The target is a TonB C-terminal domain-containing protein from an unclassified *Erythrobacter*; the sequence shown may be one domain of it. Domains of this family typically help pass energy from the inner membrane to outer-membrane transporters.

Target sequence: MNRLLALSAATAALTLTPAALAKTDGDETGAQVAATATGEATPVRLKEWTGDWELMKTSRRMRVWRSHLAYKLTVDAAGEVTGCEITEQFRMRRVSDRLCDVLSAHHMFEPAHDASGTPVEGSYVSRISYMDVRDRLEAD

The site combines two helical stretches of the target, W53 to R61 and R134 to E138, with the loop residues R63 and D140. It is rich in positive charge (K57, R60, R61, R63, R134), broken by a greasy patch around W53, M56 and L137 and by a few acids (E54, E138, D140).

The binder is a helical miniprotein of 69 residues.

Starting design: MKKEIKEFLLEKMKNFEAAEKFARDFLFNEEKYYELFKELGFEGDEDDLADIILDIYDEVEEEYEKEKQ

Co-folded model of the target and the binder:
């Protein structure tokens, strides 16, 4: 899913933007390269998820009954997870906190980049199917 | 908890490889194992059994990680 979206974003890159940039003279040698409208902005991209087993164990211990876990991760310009939210909230905050610990520890990301190619903070919104987790663990 | 049940679990989970295999099989087959342990005299519910098994797994995993340097 996220990889196809990344390709689509690249395709949309072509369009339009006139260069518009003489706005900064805050520094004299700030080597300000005028941003080019290349259309190369890219979203956060998941490189790897390694948390199937830890998620299964934690979810069982916390008595999670859902078919999916819906969440949002904040990913900084270095690709590190700096925030986590369970977007379909649990009644007890401790459940969300423990699940966020697992999610934060087991995702590896490439950060988002702006149209100039500079890494920037971004978000990764996703859902994990517990059935899929179970199927992957059984196939192992 | 009865001694027989404790001994069974410790043998099934005697090292990390065995504990990983057993904990996975347990989580995919909880009803089967719960019925087995009830026949052996287990007096808790399914959540109690899961907690016990996962606690043992965590201990075995922790020991394994220490031995890896």
């Amino acid at each position: 899913m996220n990889r196809l979206l990344a390709l689509s974003a690249a395709t949309a890159a072509l369009t339009l933007t006139p260069a518009a940039l003489a706005k900064t003279d805050g520094d004299e040698t700030g080597a300000q390269v005028a941003a080019t409208a290349t259309g190369e902005a890219t979203p956060v991209r998941l490189k790897e998820w390694t948390g199937d087993w830890e998620l299964m164990k934690t979810s069982r211990r916390m008595r999670v009954w859902r078919s999916h876990l819906a969440y949002k991760l904040t990913v900084d310009a270095a690709g590190e997870v700096t925030g986590c939210e369970i977007t379909e909230q649990f009644r007890m905050r401790r459940v969300s906190d423990r699940l966020c610990d697992v999610l934060s520890a087991h995702h590896m990301f490439e950060p988002a980049h702006d149209a100039s190619g500079t890494p920037v903070e971004g978000s990764y919104v996703s859902r994990i199917s517990y059935m899929d987790v179970r199927d992957r663990l059984e196939a192992d | 908890m009865k001694k027989e049940i404790k001994e069974f679990l410790l043998e099934k989970m005697k090292n990390f490889e065995a504990a990983e295999k057993f904990a996975r099989d347990f989580l995919f087959n909880e009803e089967k194992y719960y019925e087995l342990f009830k026949e052996l005299g287990f007096e808790g519910d399914e959540d109690d059994l899961a907690d016990i098994i996962l606690d043992i797994y965590d201990e075995v995993e922790e020991e394994y990680e220490k031995e890896k340097q």

Its helix 2 lays A23, R24 and L27 against W53 and F28 against R134, L137 and E138. E30, on helix 3, pairs with R60. Helix 4 supplies a row of acids, D47, D51, D55, D58 and E61, facing the target's basic residues, with A50, L54 and Y57 among them. Every structure and every outcome below is a computed prediction, and no experiment stands behind any of them.

### Design 1: A50W and Y57F

A50W with Y57F on the target: a probable impairment, of plain size. On helix 4, the binder's W50 still touches R60, as A50 does. F57 keeps its packing on K57 but loses the hydrogen bond Y57 makes to W53, as expected without a hydroxyl. Contacts from L27 and E30 to R60 also disappear. The two edits are not separated, and the starting design remains the current lead.

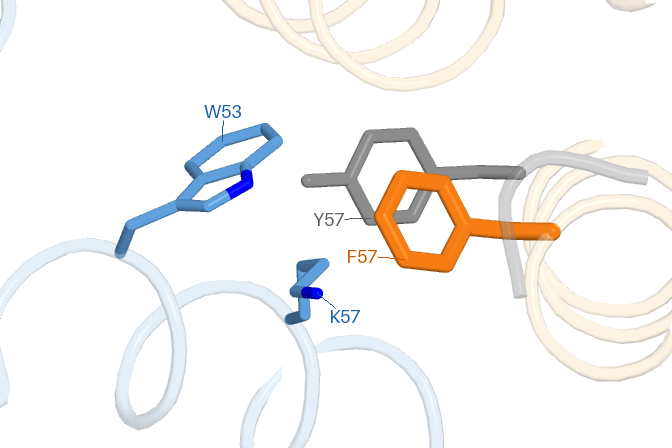
Close-up of Y57F, with the old side chain in gray, the new one in orange and target residues W53 and K57 in blue. Dashes in these pictures mark polar contacts in a single prediction; some don't hold up in repeat predictions, and the text doesn't count them.

### Design 2: E30Q and D55Y

Swap in E30Q and D55Y and the binder ends up, by prediction, a much weaker binder. In the lead, E30 forms a salt bridge with the target's R60, and D55 forms one with R61. The model settles on no reliable placement for the replacements. Both edits remove a negative charge facing an arginine, which probably contributes, though their shares are unknown. The lead stays.

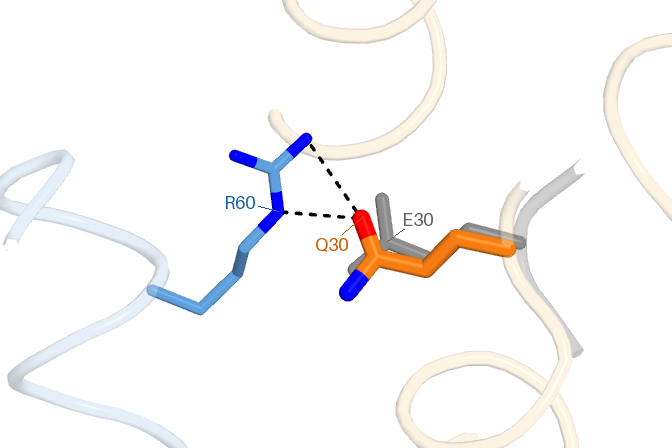
Close-up of E30Q beside target residue R60.

### Design 3: L27Q and D47E

Should the binder carry L27Q and D47E, its affinity for the target is predicted to fall sharply. L27, on helix 2, packs on W53 and R60 of the target; D47, on helix 4, bridges R60 and R63. Neither new residue is placed with confidence. D47E preserves the charge, so the polar glutamine in a greasy contact is the likelier problem, but the pair leaves this open. The lead is unchanged.

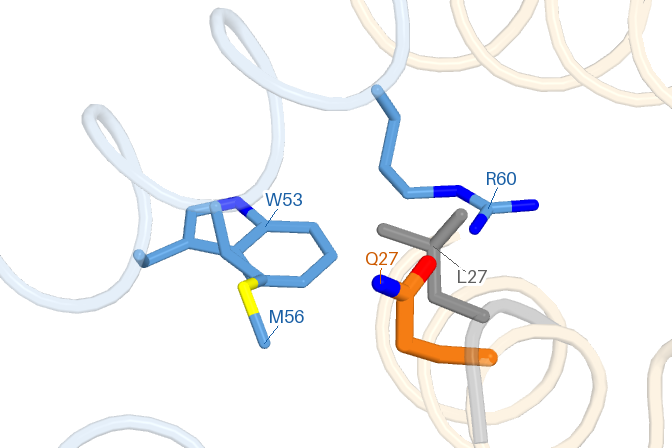
Close-up of L27Q beside target residues W53, M56 and R60.

### Design 4: L27F

Per the model, L27F probably enhances recognition of the target, by a plain margin. F27 packs on the same two target residues as L27, W53 and R60. An aromatic ring may suit the tryptophan, but the contact list shows no gain: F28's backbone hydrogen bond to R134 and E30's packing on R60 both drop out. L27F is carried forward as the current lead.

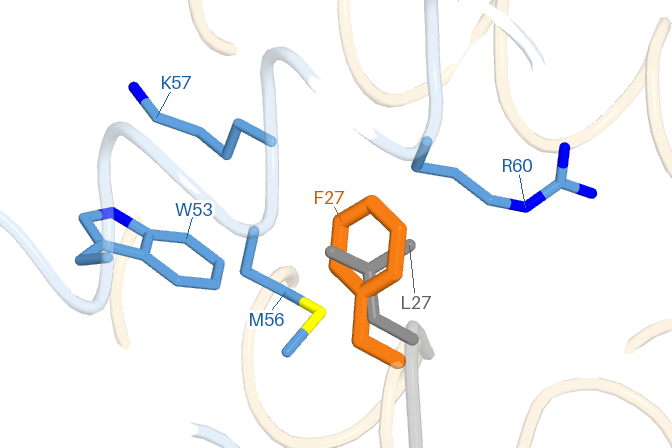
Close-up of L27F beside target residues W53, M56, K57 and R60.

### Design 5: E46Q and D58P

The modeled complex suggests that E46Q and D58P, versus the current lead, loosen binding to the target by a wide margin. E46 meets R60 through its backbone, while D58 holds a salt bridge to R61. Both sites are on helix 4, and neither replacement has a dependable pose. Proline fits poorly within a helix and carries no charge, so D58P is the natural suspect, though not an isolated one. The lead stands.

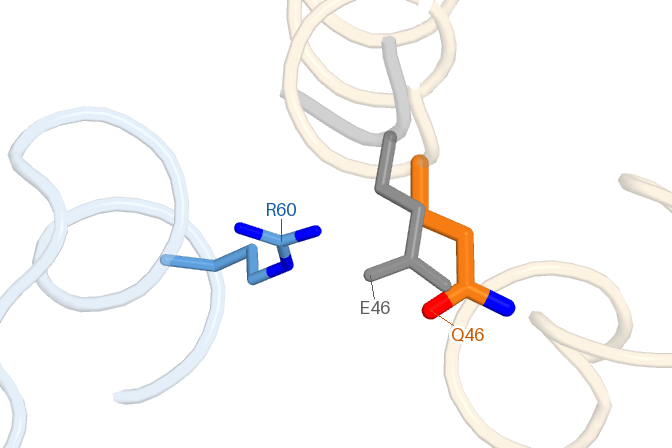
Close-up of E46Q beside target residue R60.

### Design 6: E30L and D47N

In the event of E30L and D47N, affinity for the target will probably decrease, and greatly. E30 and D47 both form salt bridges with R60, and D47 also reaches R63. The substitutes, one greasy and one neutral, cannot form such bridges, and neither is confidently positioned. Which edit costs more cannot be told here. The lead is kept.

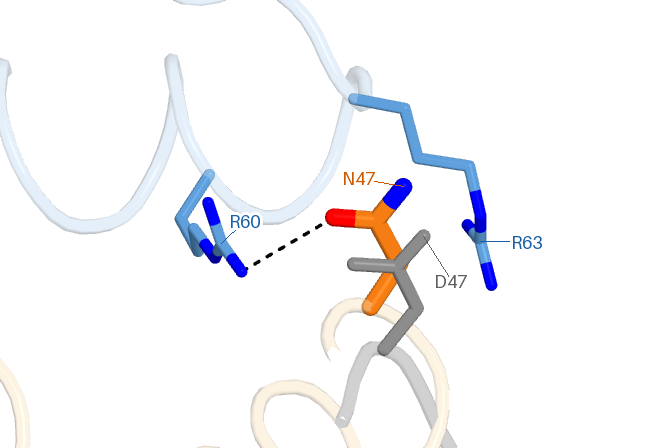
Close-up of D47N beside target residues R60 and R63.

### Design 7: R24K

R24K on the target: a probable wash. R24 sits on helix 2, packing on W53 and bridging D140 of the target. K24 retains the packing but not the modelled bridge. Since lysine is also positively charged, general attraction to D140 may persist. The lead does not change.

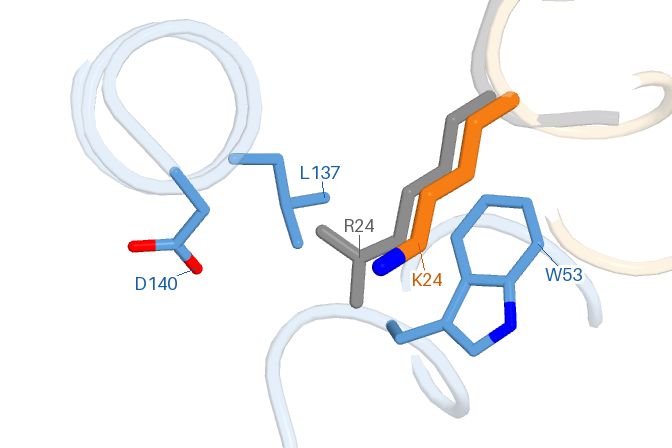
Close-up of R24K beside target residues W53, L137 and D140.

### Design 8: F28Y and E30L

Swap in F28Y and E30L and the binder ends up a far weaker binder, according to the prediction. F28 packs on R134, L137 and E138 of the target, and E30 bridges R60. Neither Y28 nor L30 is placed reliably. Loss of the charge at 30 is a plausible cause, but F28Y changes alongside it. The lead stays in place.

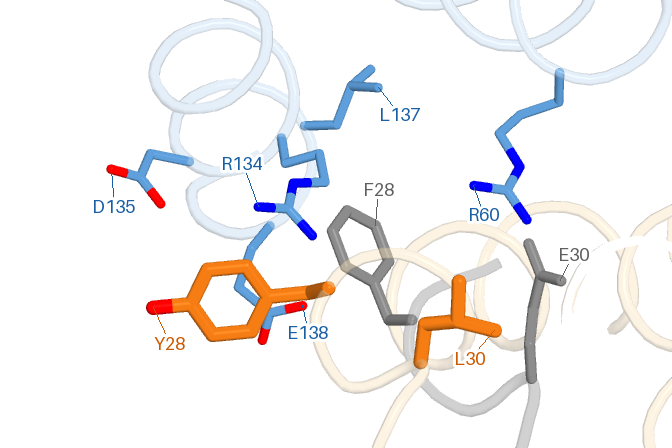
Close-up of F28Y and E30L beside target residues R60, R134, D135, L137 and E138.

### Design 9: E46D and D51Q

Should the binder carry E46D and D51Q, its affinity for the target is expected to hold steady. On helix 4, D46 has only a marginal contact with R60, where E46 has a backbone hydrogen bond. Q51 gives up the salt bridge to R63 but hydrogen-bonds to R61 and to the backbone of R60 and R61. These new polar contacts may offset the losses, which include F27's packing on W53. The lead is retained.

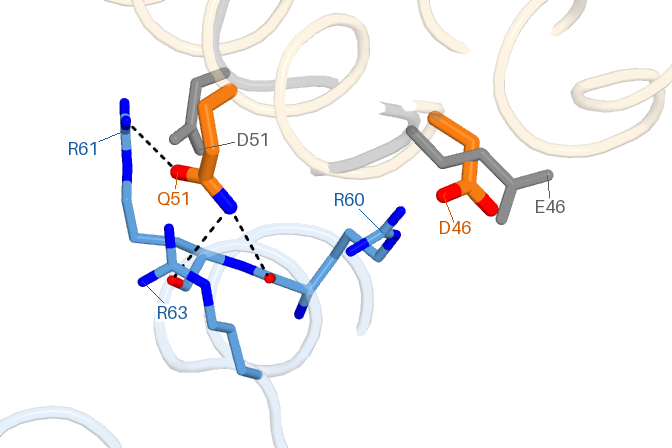
Close-up of D51Q and E46D beside target residues R60, R61 and R63.

### Design 10: E61D

Per the model, E61D probably impairs recognition of the target, and severely. In the lead, E61 near the end of helix 4 is noted only for lying close to the target's E54, a like charge. D61, one carbon shorter, has no lasting contact, while F27 gains M56 and E30 regains packing on R60. These contacts do not explain so large a drop. The lead survives.

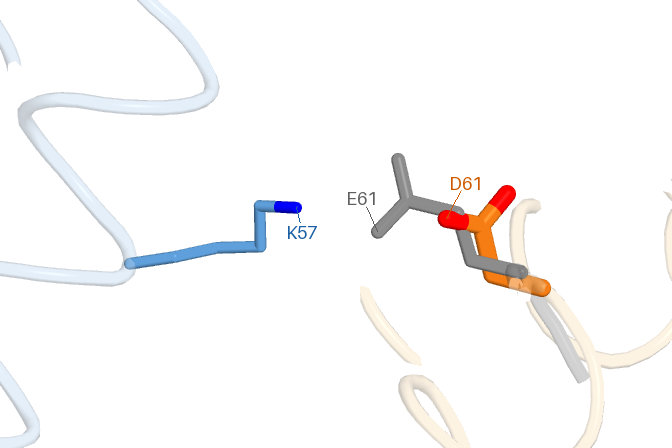
Close-up of E61D beside target residue K57.

### Design 11: A23F and E30R

The modeled complex suggests that A23F and E30R, versus the current lead, greatly loosen binding to the target. A23 packs on W53, and E30 bridges R60. Neither replacement takes a trustworthy position. E30R sets a positive charge against an arginine, a likely source of repulsion, but the bulk added at 23 cannot be excluded. The lead holds.

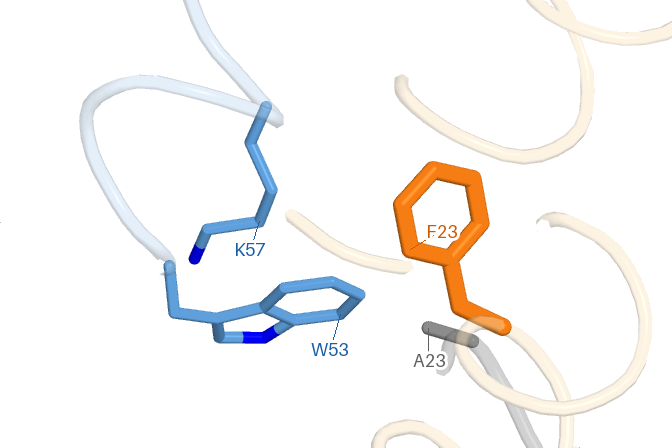
Close-up of A23F beside target residues W53 and K57.

### Design 12: A23G

In the event of A23G, affinity for the target will probably decrease by a large amount. This edit stands alone. A23 on helix 2 packs on W53, whereas G23 scarcely meets it. Glycine has no side chain to offer the tryptophan, which may account for part of the loss. The lead remains.

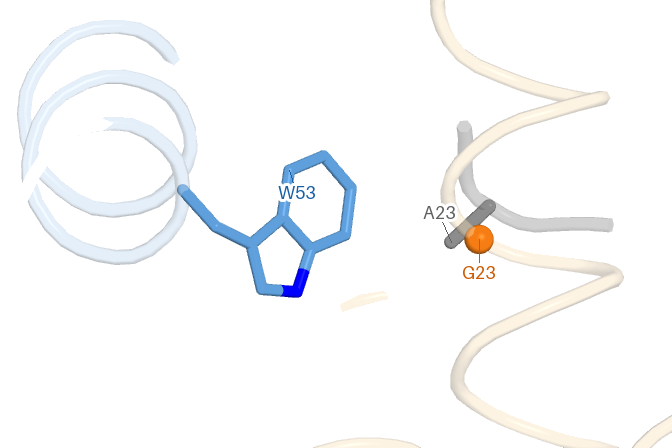
Close-up of A23G beside target residue W53.

### Design 13: R24K and F28L

R24K with F28L on the target: a probable improvement, of plain size. K24 again packs on W53 without the bridge to D140. L28 keeps F28's packing on R134, L137 and E138 and adds a backbone hydrogen bond to R134. F27 gains one to R134 too, and D51 bridges R61. As R24K alone made no difference on this same lead, F28L, or its combination with K24, probably brings the gain. Both edits enter the current lead.

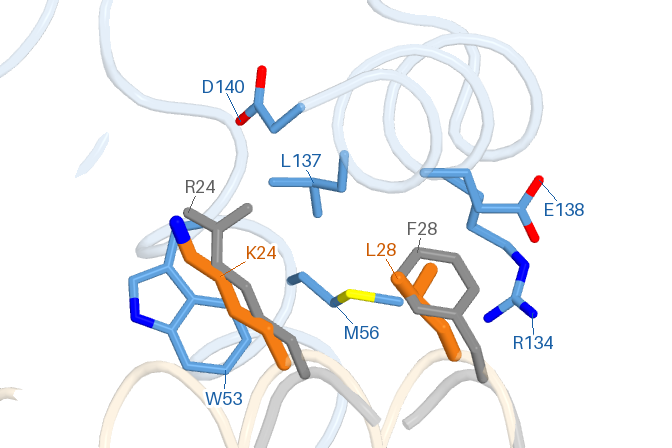
Close-up of F28L and R24K beside target residues W53, M56, R134, L137, E138 and D140.

### Design 14: D47N

Swap in D47N and the binder ends up, as modelled, binding just like the current lead. D47's salt bridges to R60 and R63 give way to a hydrogen bond from N47 to R60, with packing on R63 preserved. The polar contact may compensate for the missing charge. This casts more suspicion on E30L in the earlier E30L and D47N pair, although the lead has since changed. D47 stays.

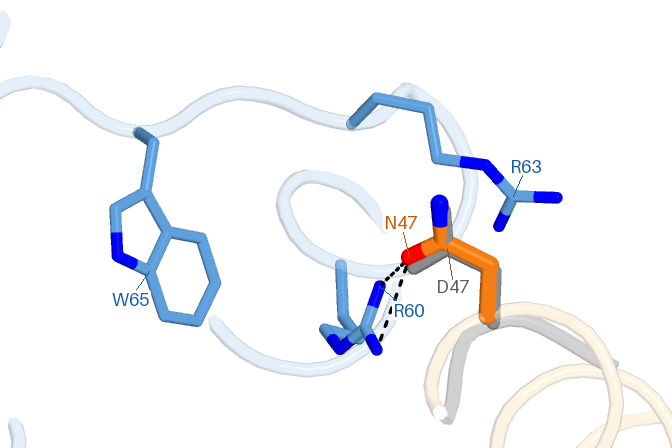
Close-up of D47N beside target residues R60, R63 and W65.

### Design 15: E31D

Should the binder carry E31D, its affinity for the target will, by prediction, hold steady. On helix 3, neither E31 nor D31 has a lasting contact with the target, and the charge is the same. The one change noted is that E61 no longer sits close to E54. The lead is unaltered.

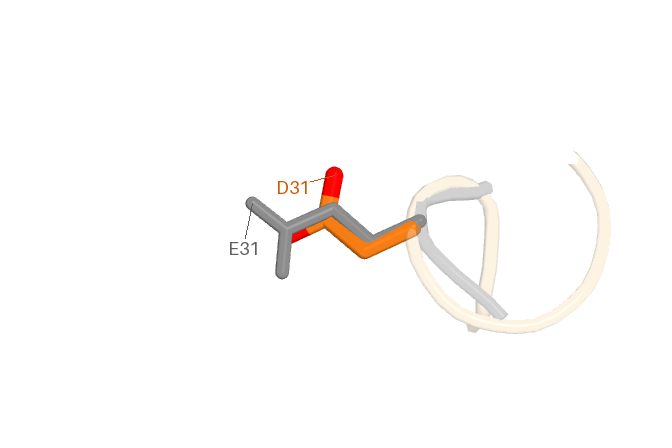
Close-up of E31D, with no target residue near enough to be drawn.

### Design 16: F27E and A50W

Per the model, F27E and A50W probably impair recognition of the target, by a large margin. F27 packs on W53, M56 and R60, with its backbone bonded to R134; A50 packs on R60. Neither new side chain is confidently placed. A charged glutamate is a poor match for the greasy W53 and M56, a likely but unisolated cause. The lead persists.

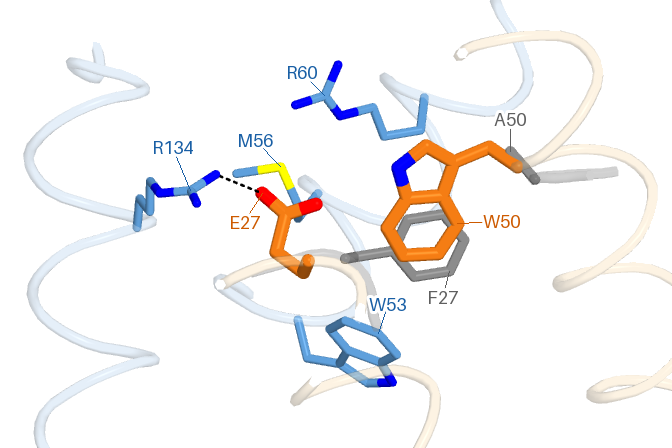
Close-up of F27E and A50W beside target residues W53, M56, R60 and R134.

### Design 17: E20Y and F27L

The modeled complex suggests that E20Y and F27L, versus the current lead, tighten binding to the target by a plain margin. E20 on helix 2 hardly meets W53; Y20 packs on it and hydrogen-bonds to D140. L27 keeps every contact of F27. K24 also gains L137, through packing and a hydrogen bond to its backbone. The new aromatic contact at 20 may help, but the edits are not separated. Both pass into the current lead.

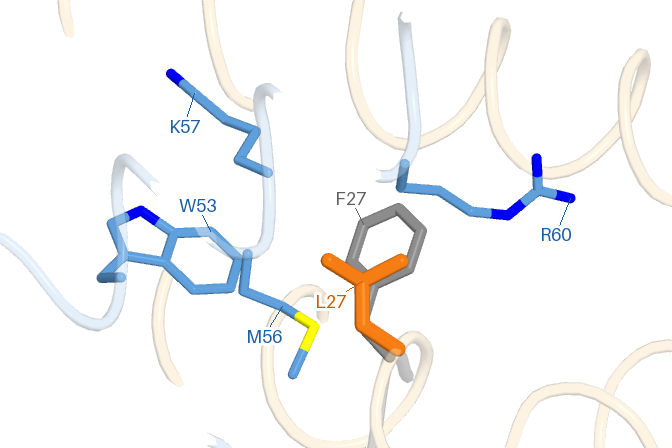
Close-up of F27L beside target residues W53, M56, K57 and R60.

### Design 18: F8Y

In the event of F8Y, affinity for the target will probably stay put. Residue 8 lies on helix 1, and neither F8 nor Y8 has a lasting contact with the target. An edit away from the interface would be expected to matter little. The lead is not replaced.

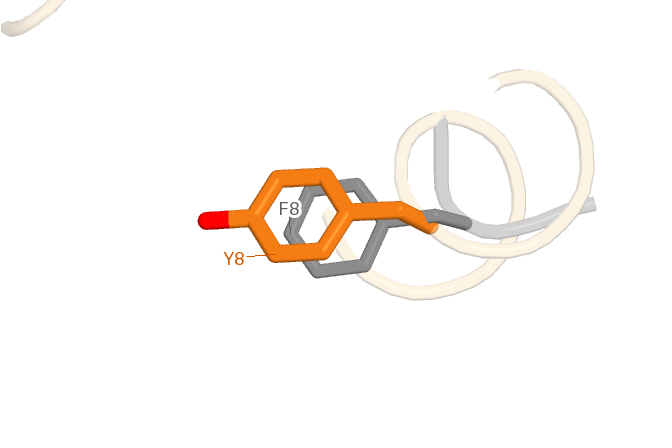
Close-up of F8Y, with no target residue near enough to be drawn.

### The best design and what the target wants

The best design is the lead set by E20Y and F27L. It differs from the starting design by E20Y, R24K and F28L, since position 27 has returned to leucine, and is predicted to bind far better.

Final design: MKKEIKEFLLEKMKNFEAAYKFAKDFLLNEEKYYELFKELGFEGDEDDLADIILDIYDEVEEEYEKEKQ

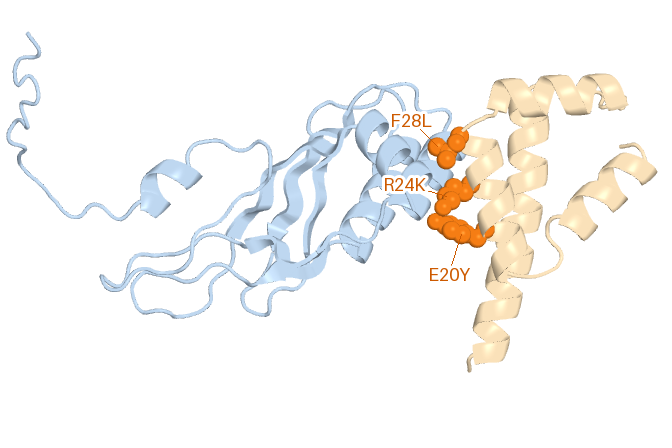
The whole final complex, with the target in pale blue, the binder in pale orange and the side chains that differ from the start as orange spheres.

The predictions favor a greasy helix 2 set against W53, M56 and L137. Position 27 accepts leucine or phenylalanine, while glutamine and glutamate both appear in failing pairs. Leucine looks best at 28. Position 23 favors alanine: glycine alone is costly, and phenylalanine fails in company with E30R. Tyrosine at 20 is promising, though tested only with F27L, and 24 takes either lysine or arginine.

Opposite the target's arginines, the predictions favor acids. At position 30, glutamine, leucine and arginine all fall in failing pairs, so glutamate is the safer choice. D55 and D58 also seem worth keeping, on evidence from pairs alone. The rule is not absolute: asparagine is tolerated at 47, and glutamine at 51 alongside E46D. At 61, glutamate is strongly preferred to aspartate, for reasons the contacts leave unclear.

What to avoid, with less certainty, is tryptophan at 50, which appears only in losing pairs, and loss of the tyrosine at 57, tested only beside A50W. Positions 8 and 31, away from the interface, tolerate the conservative edits tried.